# Minibinder replacements against a Gilvimarinus DUF3887 protein

The target is a DUF3887 domain-containing protein from Gilvimarinus.

Target sequence: MLRRLTATLLCLLCFHFVQAYEPSPQERQNAQATALQYIEHLNAGEYREAYDMHSELLNQRMDYERFAKSQAAFSDNSGKSLSDTLVGANWQLDPAKAPAEGFYVEYEFACEYQNVTPCEQTLVLYSELGERFSVMRHSRSYVNTQTGKRTGRFIAKPGNFSRL

Starting binder sequence: DDEERVYNATSYRDKETGKFNIEVTDERGDLVMKLSLSLEEIQALLRKLGLPDDFDDLSSPEFFNALIQIVIYFLAIMFA

Predicted complex (target, then binder):
Amino acid sequence: MLRRLTATLLCLLCFHFVQAYEPSPQERQNAQATALQYIEHLNAGEYREAYDMHSELLNQRMDYERFAKSQAAFSDNSGKSLSDTLVGANWQLDPAKAPAEGFYVEYEFACEYQNVTPCEQTLVLYSELGERFSVMRHSRSYVNTQTGKRTGRFIAKPGNFSRL
Amino acid sequence: DDEERVYNATSYRDKETGKFNIEVTDERGDLVMKLSLSLEEIQALLRKLGLPDDFDDLSSPEFFNALIQIVIYFLAIMFA
């Protein structure tokens, strides 16, 4: 009885340990300005400008030519942007398992294009000191209404069959 | 081989055959897998995996997530 209660309490404490961070007004403004500028560059077909807003870590995994081709293909299939609405922001300072110490914010935007609804965009931004933010990750989950295509992002370990 | 990797999946239904095509790309944009499965084949795979196989709406996120589970199964086999 007592061992079960103790183990349960420790597990609950581990699950409820959350490092919430409330950003300063300046940090919030800097990060949000970066997120909106990045989306505006993508919507305007300014892919070099968007690419230059990426963190070095992101650009080590994705060269410019592939990035620009991928974003141009999305734009060609999706039509003109109709809206981008911020629906959530989750801030963390020095999160565990992050690649570097500093400020992290995950933005979620509801998006819509001529041929795309529903649409969600997720942006993860990083800054060492909270002044200049870079894009660490960008993804979309959406449905193309003209073709019925659905695109989404997922994480997996290739070659790990036993996890089922 | 034990690293988590990020993928994108795109699904669409072929109008002529009725089969579901699932194209999987890596973060570089390279195609790493393409599946073409009938609804019956999808349902059989989901049953084999012990997952729900009865869907009211084949355009739903739930159905798309089921397709993702099938992709994860095939990724595990291909790189095992």

Every structure and binding outcome here comes from computation, not from experiment.

## Trial 1: E4Q+Y7W+S59D+P61Y

Does E4Q+Y7W+S59D+P61Y raise binding over the starting design?

Prediction: It doesn't; it lowers it. In the starting binder, Y7 pairs its backbone with target F154 and packs against F154 and A156. Binder E4 rests on target I155 and K157, while S59 and P61 lie by target R150. Tryptophan may crowd the paired strands, but the variant has no reliable placement and no single replacement can be blamed.

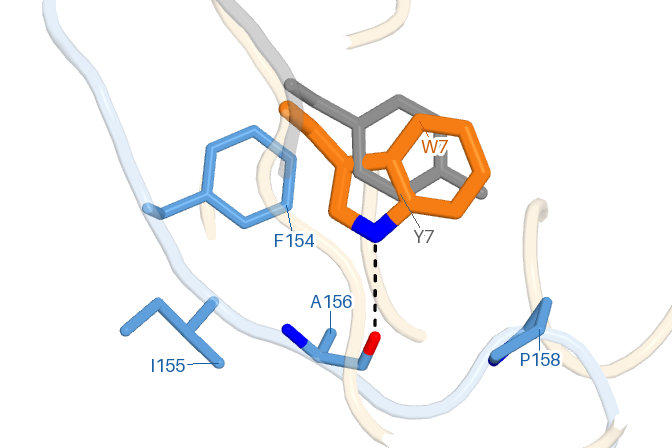
Y7W beside target F154, I155, A156 and P158, with the old side chain gray, the new one orange and target residues blue. Only one of the repeated predictions is pictured each time, with dashes for its possible hydrogen bonds; a bond that most other predictions lack is treated as absent in the text.

## Trial 2: E4M+D30P+S60E+Y73F

Tighter or looser binding after E4M+D30P+S60E+Y73F?

Prediction: Looser. Proline cannot keep the salt bridge from binder D30 to target R66, a plausible cost. The set also alters binder contacts with target I155 and K157 (E4), R150 (S60, marginally) and F161 (Y73). The new pose is too uncertain to separate these effects.

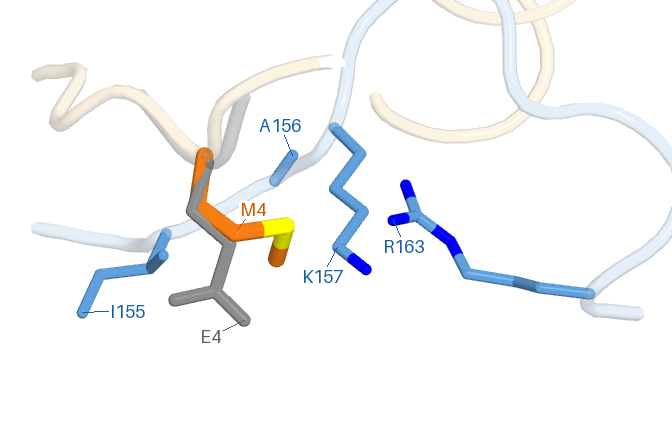
E4M, with the variant laid onto the earlier pose, near target I155, A156, K157 and R163.

## Trial 3: F64L

Is F64L favourable or unfavourable for binding?

Prediction: Unfavourable. Binder F64, on the second helix, lies against target R150, T151 and G152. Glycine leaves backbone exposed, which a flat ring may cover better than branched leucine, although the variant gives no trustworthy pose to confirm this.

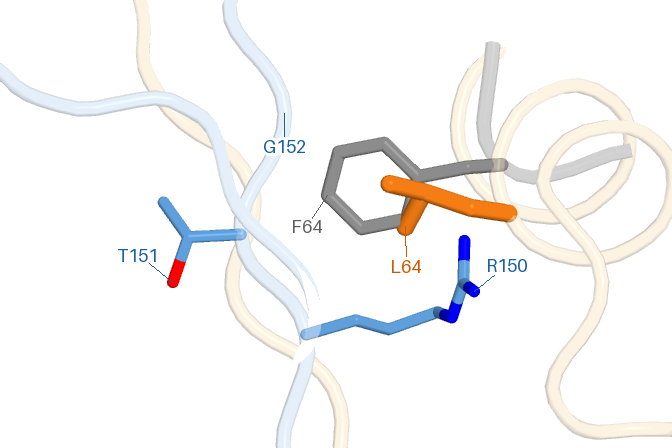
F64L beside target R150, T151 and G152.

## Trial 4: E27R

Is E27R an upgrade over the best design so far for binding?

Prediction: No, it's a downgrade. E27, in a binder loop, forms salt bridges with target R61 and R137. Arginine leaves the pose unresolved, probably because it turns that attraction into repulsion.

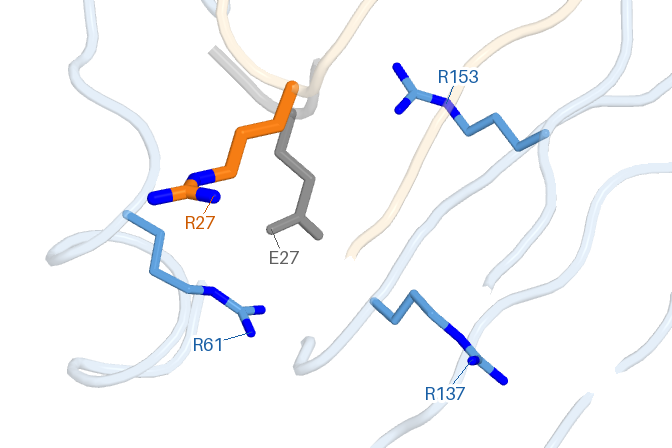
E27R near target R61, R137 and R153.

## Trial 5: E4V

Does E4V help or hurt?

Prediction: Neither. Valine at binder position 4 packs against target I155 and K157 as glutamate does, suggesting that the charge adds little here. The binder keeps E4.

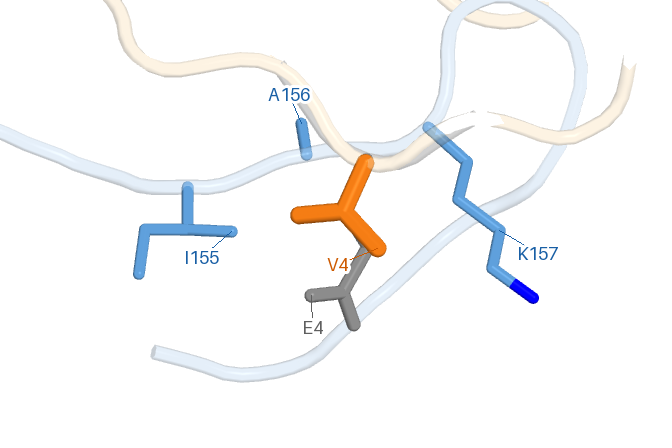
E4V beside target I155, A156 and K157, with the old binder laid onto the new pose.

## Trial 6: D2P+G29N+F64M+L75T

Does D2P+G29N+F64M+L75T leave the target bound more firmly than the best design so far does?

Prediction: No, far less firmly, and without a dependable pose. Binder D2 only grazes target K157, and G29 has no lasting contact. Likelier causes are losing the F64 ring, as in trial 3, and shrinking binder L75 beside target F154, but neither is isolated.

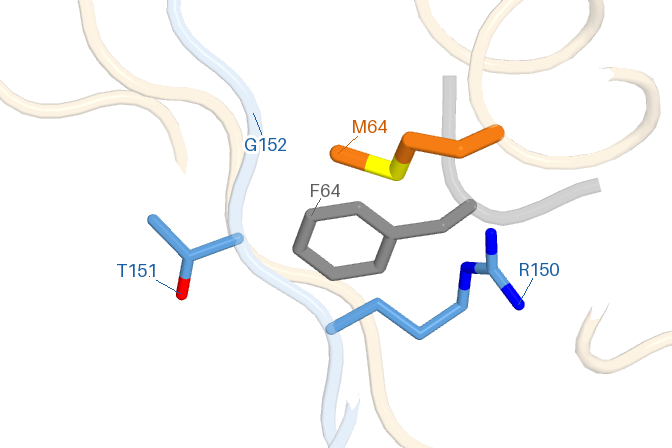
F64M beside target R150, T151 and G152.

## Trial 7: D30E+A76N+F79L

Does D30E+A76N+F79L raise binding?

Prediction: It doesn't; it lowers it. Glutamate lengthens the binder's acidic link to target R66. On the second helix, binder A76 meets target F161 and F79 meets target P158, so adding polarity and removing a ring may spoil nonpolar packing. The variant's placement is too doubtful to tell.

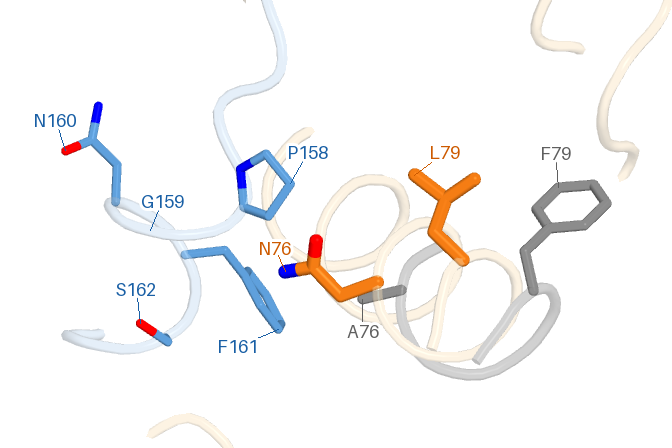
A76N and F79L near the target stretch from P158 to S162.

## Trial 8: V71M

Tighter or looser binding after V71M?

Prediction: Neither, really. Binder V71 packs against target F154, whereas methionine makes no consistent target contact. Other binder residues around that ring may make this contact dispensable. V71 stays.

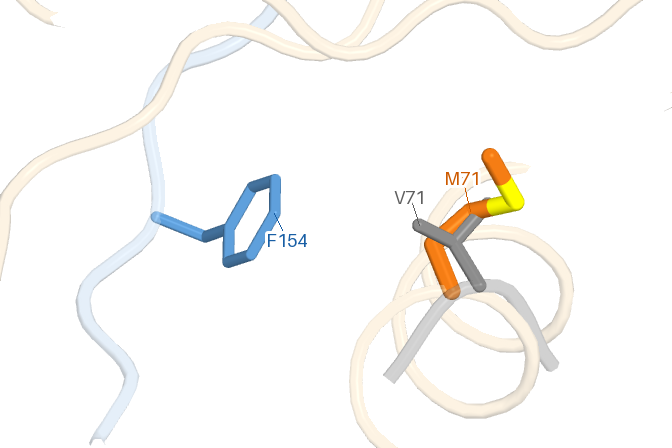
V71M near target F154.

## Trial 9: N8E+S11V+I72K

Is N8E+S11V+I72K favourable or unfavourable for binding?

Prediction: Favourable, and all three replacements carry forward. Binder N8 only brushes target G152 to F154, while E8 packs on target T151. Binder V11 keeps the backbone hydrogen bond to target R150, and valine generally suits strands. Binder K72 lies against target F154 as isoleucine does, presumably through its hydrocarbon stem.

Elsewhere, binder F79 moves from target P158 to F161, S59 loses its hydrogen bond to target R150, and F64 leaves target T151. No replacement can take sole credit.

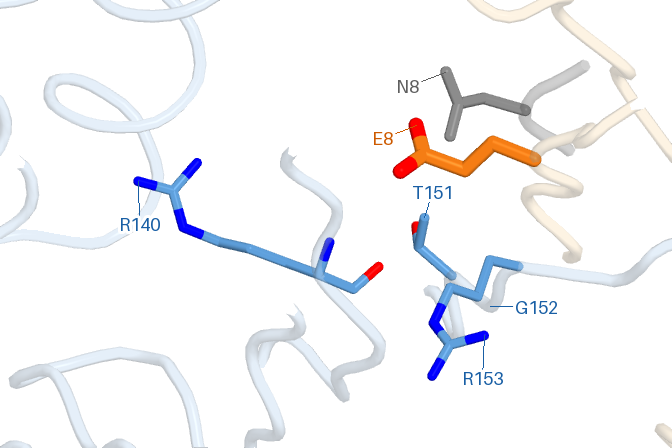
N8E near target R140, T151, G152 and R153.

## Trial 10: E8D+Y12F+F79Y

Is E8D+Y12F+F79Y an upgrade over the best design so far for binding?

Prediction: No, it's a downgrade. Binder position 8 trades packing on target T151 for a salt bridge to R153, and F12 keeps the contact with target K149. Binder position 79 gives up target F161 and a backbone bond to N160, settling on P158. That loss may matter, but with binder L49 and S59 also gaining contacts, the cause is unclear.

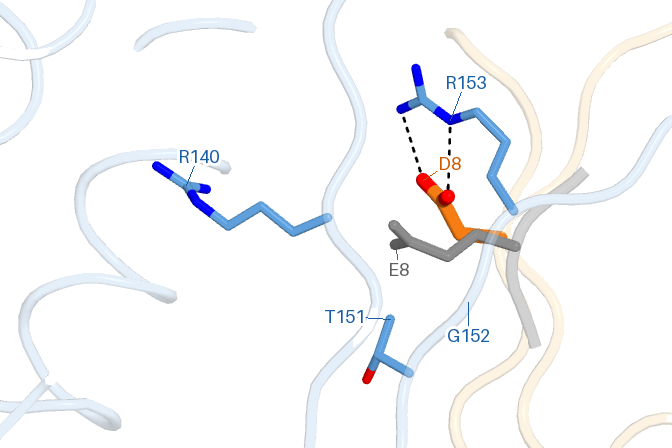
E8D near target R140, T151, G152 and R153.

## Trial 11: E4F+Q69E+A76E

Does E4F+Q69E+A76E help or hurt?

Prediction: It hurts. Binder F4 adds target A156 to the existing contacts with I155 and K157. Binder position 69 stays clear of the target, and position 76 still only skims target K157 and G159. These contacts do not explain the decline.

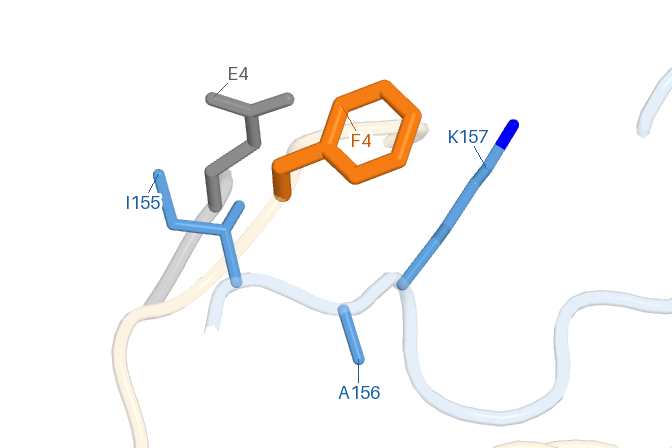
E4F beside target I155, A156 and K157.

## Trial 12: V24T+R28K+A76L

Does V24T+R28K+A76L leave the target bound more firmly than the best design so far does?

Prediction: No, less firmly. Binder R28 rests on target R61 near the like-charged R163, whereas K28 makes a backbone hydrogen bond to target R66. Binder position 76 remains peripheral, and S59 and F64 regain their lost contacts. Binder T24, on the second strand, still meets target F154, but its hydroxyl may suit that ring less than valine's methyl does, an idea not tested alone.

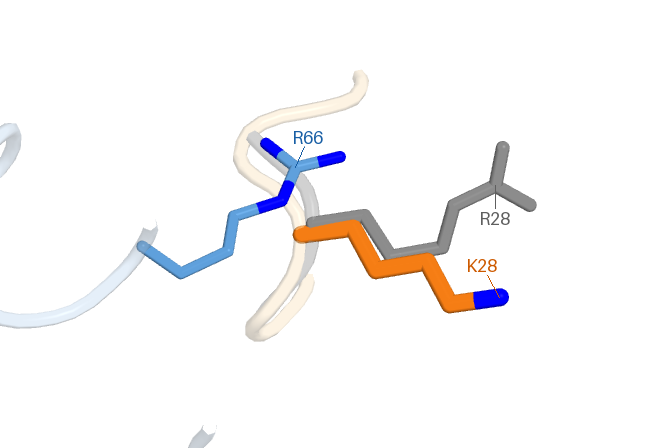
R28K near target R66, with the old binder laid onto the new pose.

## Trial 13: D26N

Does D26N raise binding?

Prediction: It doesn't; it lowers it. D26, in a binder loop, has only slight contact with target R163, and asparagine loses it, while binder V32 picks up target L164. The negative charge may be useful even without a salt bridge, since electrostatic attraction acts at a distance.

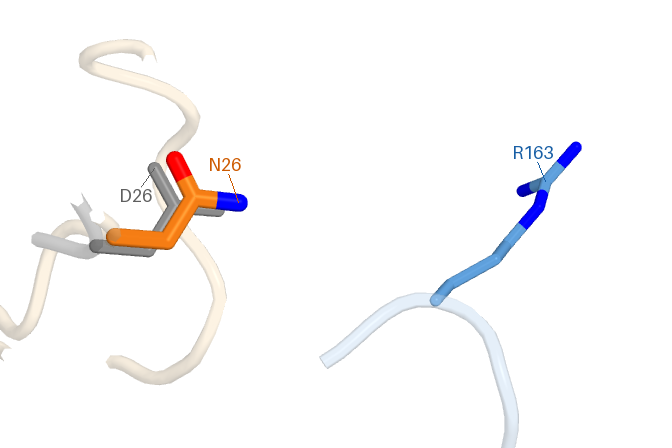
D26N near target R163.

## Trial 14: E3Q

Tighter or looser binding after E3Q?

Prediction: Neither, really. Either residue at binder position 3 just grazes target A156 to P158, so this charge seems unimportant. Binder F79 loses target F161 without evident cost. E3 stays.

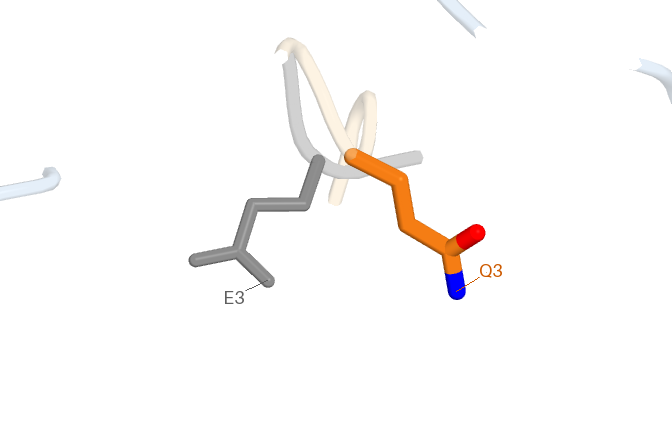
E3Q, with no target residue close enough to be drawn.

## Trial 15: I68T

Is I68T favourable or unfavourable for binding?

Prediction: Favourable, and T68 carries forward. Both residues pack against target F154 from the binder's second helix. Binder S59 regains its backbone hydrogen bond to target R150, while F79 leaves target F161. The smaller side chain may let the helix settle more comfortably around the F154 ring.

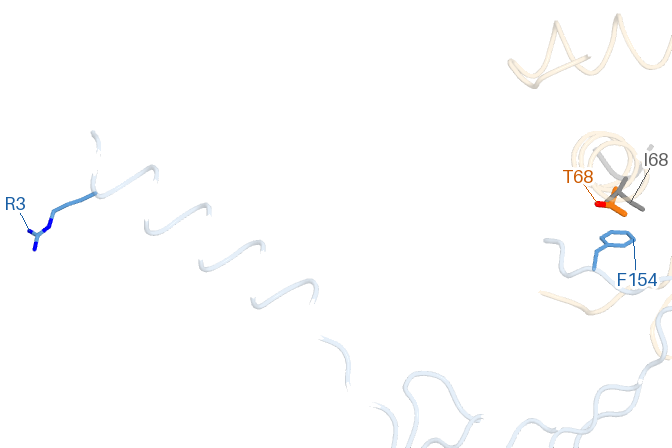
I68T with target F154 and R3.

## Trial 16: V6E+A9M+S59M+P61K

Is V6E+A9M+S59M+P61K an upgrade over the best design so far for binding?

Prediction: Yes, it's an upgrade, and all four replacements carry forward. Binder V6 simply packs on target R153, whereas E6 adds salt bridges to R153 and R137. Binder position 61 goes from brushing target R150 to a salt bridge with E120. Binder M9 keeps the backbone bond to target G152 and the packing on F154, while M59 gives up the hydrogen bond to target R150.

Binder E8 now also bridges to target R153, and A76 reaches target F161. Better charge matching is a plausible explanation, though the individual contributions are unknown.

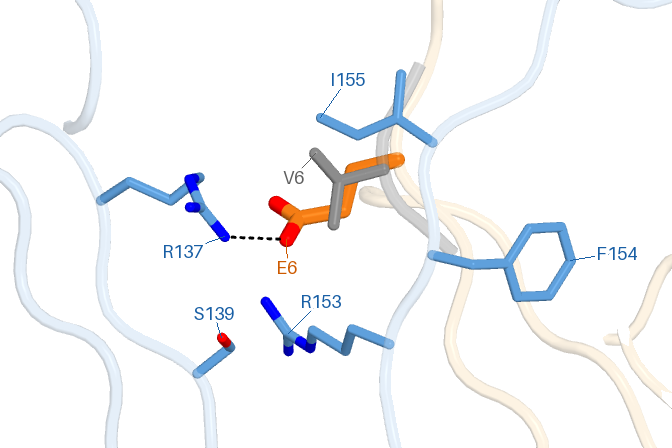
V6E near target R137, S139, R153, F154 and I155.

## Trial 17: Y7I+R28D+M59L+V71L

Does Y7I+R28D+M59L+V71L help or hurt?

Prediction: Neither, so the set is dropped. Binder I7 keeps the strand pairing and adds target F161. Binder position 28 swaps a backbone bond to target R66 for a salt bridge, L59 reaches target V143 and bonds to R150, and L71 stays on target F154. However, the pose shifts: binder V24 and L75 leave target F154, and E27 loses target R61. Gains and losses may cancel.

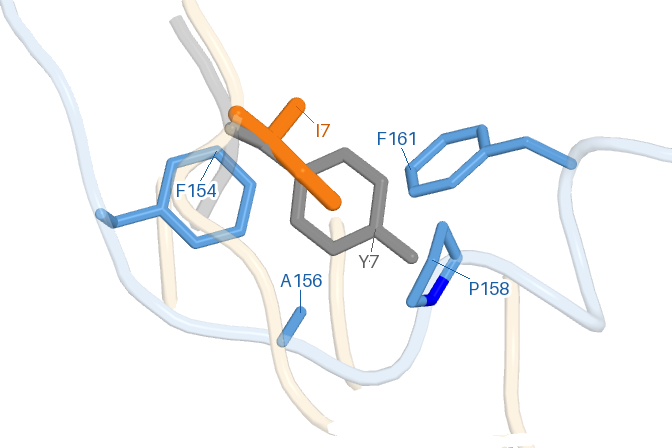
Y7I near target F154, A156, P158 and F161.

## Trial 18: D2N+S36N+T68V

Does D2N+S36N+T68V leave the target bound more firmly than the best design so far does?

Prediction: No, about as firmly, so the set is dropped. Binder position 2 stays marginal, now skimming target K157 to N160, and position 36 has no stable contact. Binder A76 loses target F161. Binder V68 packs on target F154 as threonine does, suggesting that the gain in trial 15 owes more to size than to the hydroxyl.

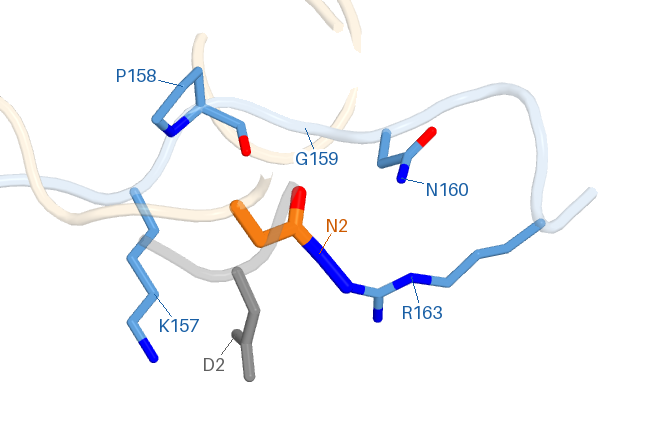
D2N near target K157, P158, G159, N160 and R163.

## The best design overall

The design from trial 16 carries V6E+N8E+A9M+S11V+S59M+P61K+I68T+I72K. It is predicted to bind far better than the starting design, with a confidently modelled interface.

Final binder sequence: DDEEREYEMTVYRDKETGKFNIEVTDERGDLVMKLSLSLEEIQALLRKLGLPDDFDDLMSKEFFNALTQIVKYFLAIMFA

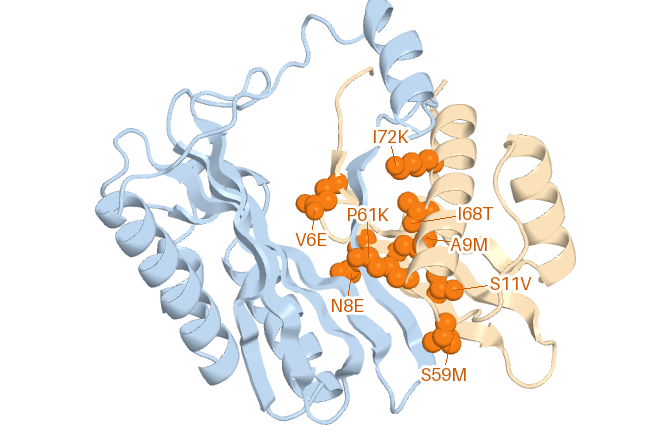
The whole final complex, with the target pale blue, the binder pale orange and side chains that differ from the start as orange spheres.

## What this target wants from a binder

The predictions favor a binder strand that pairs with the target's R150 to A156 stretch through the backbones of positions 5, 7, 9 and 11. Target F154 is surrounded by the nonpolar parts of binder Y7, M9, V24, T68, V71, K72 and L75, with a small branched residue preferred at 68. They also favor an aromatic ring at binder position 64, over target R150 to G152. Binder L49, K72, Y73 and A76 cover target F161.

The favored charges complement the target's arginines: binder E6 faces R137 and R153, E8 faces R153, E27 faces R61, D30 faces R66 and D26 lies near R163. Binder K61 answers target E120. The support for E6, E8, D30 and K61 comes only from combined replacements.

The predictions argue against reversing the charge at binder position 27, neutralizing 26 or putting leucine at 64. E3Q, E4V and V71M offer no predicted gain, and extra contacts alone do not ensure a better design.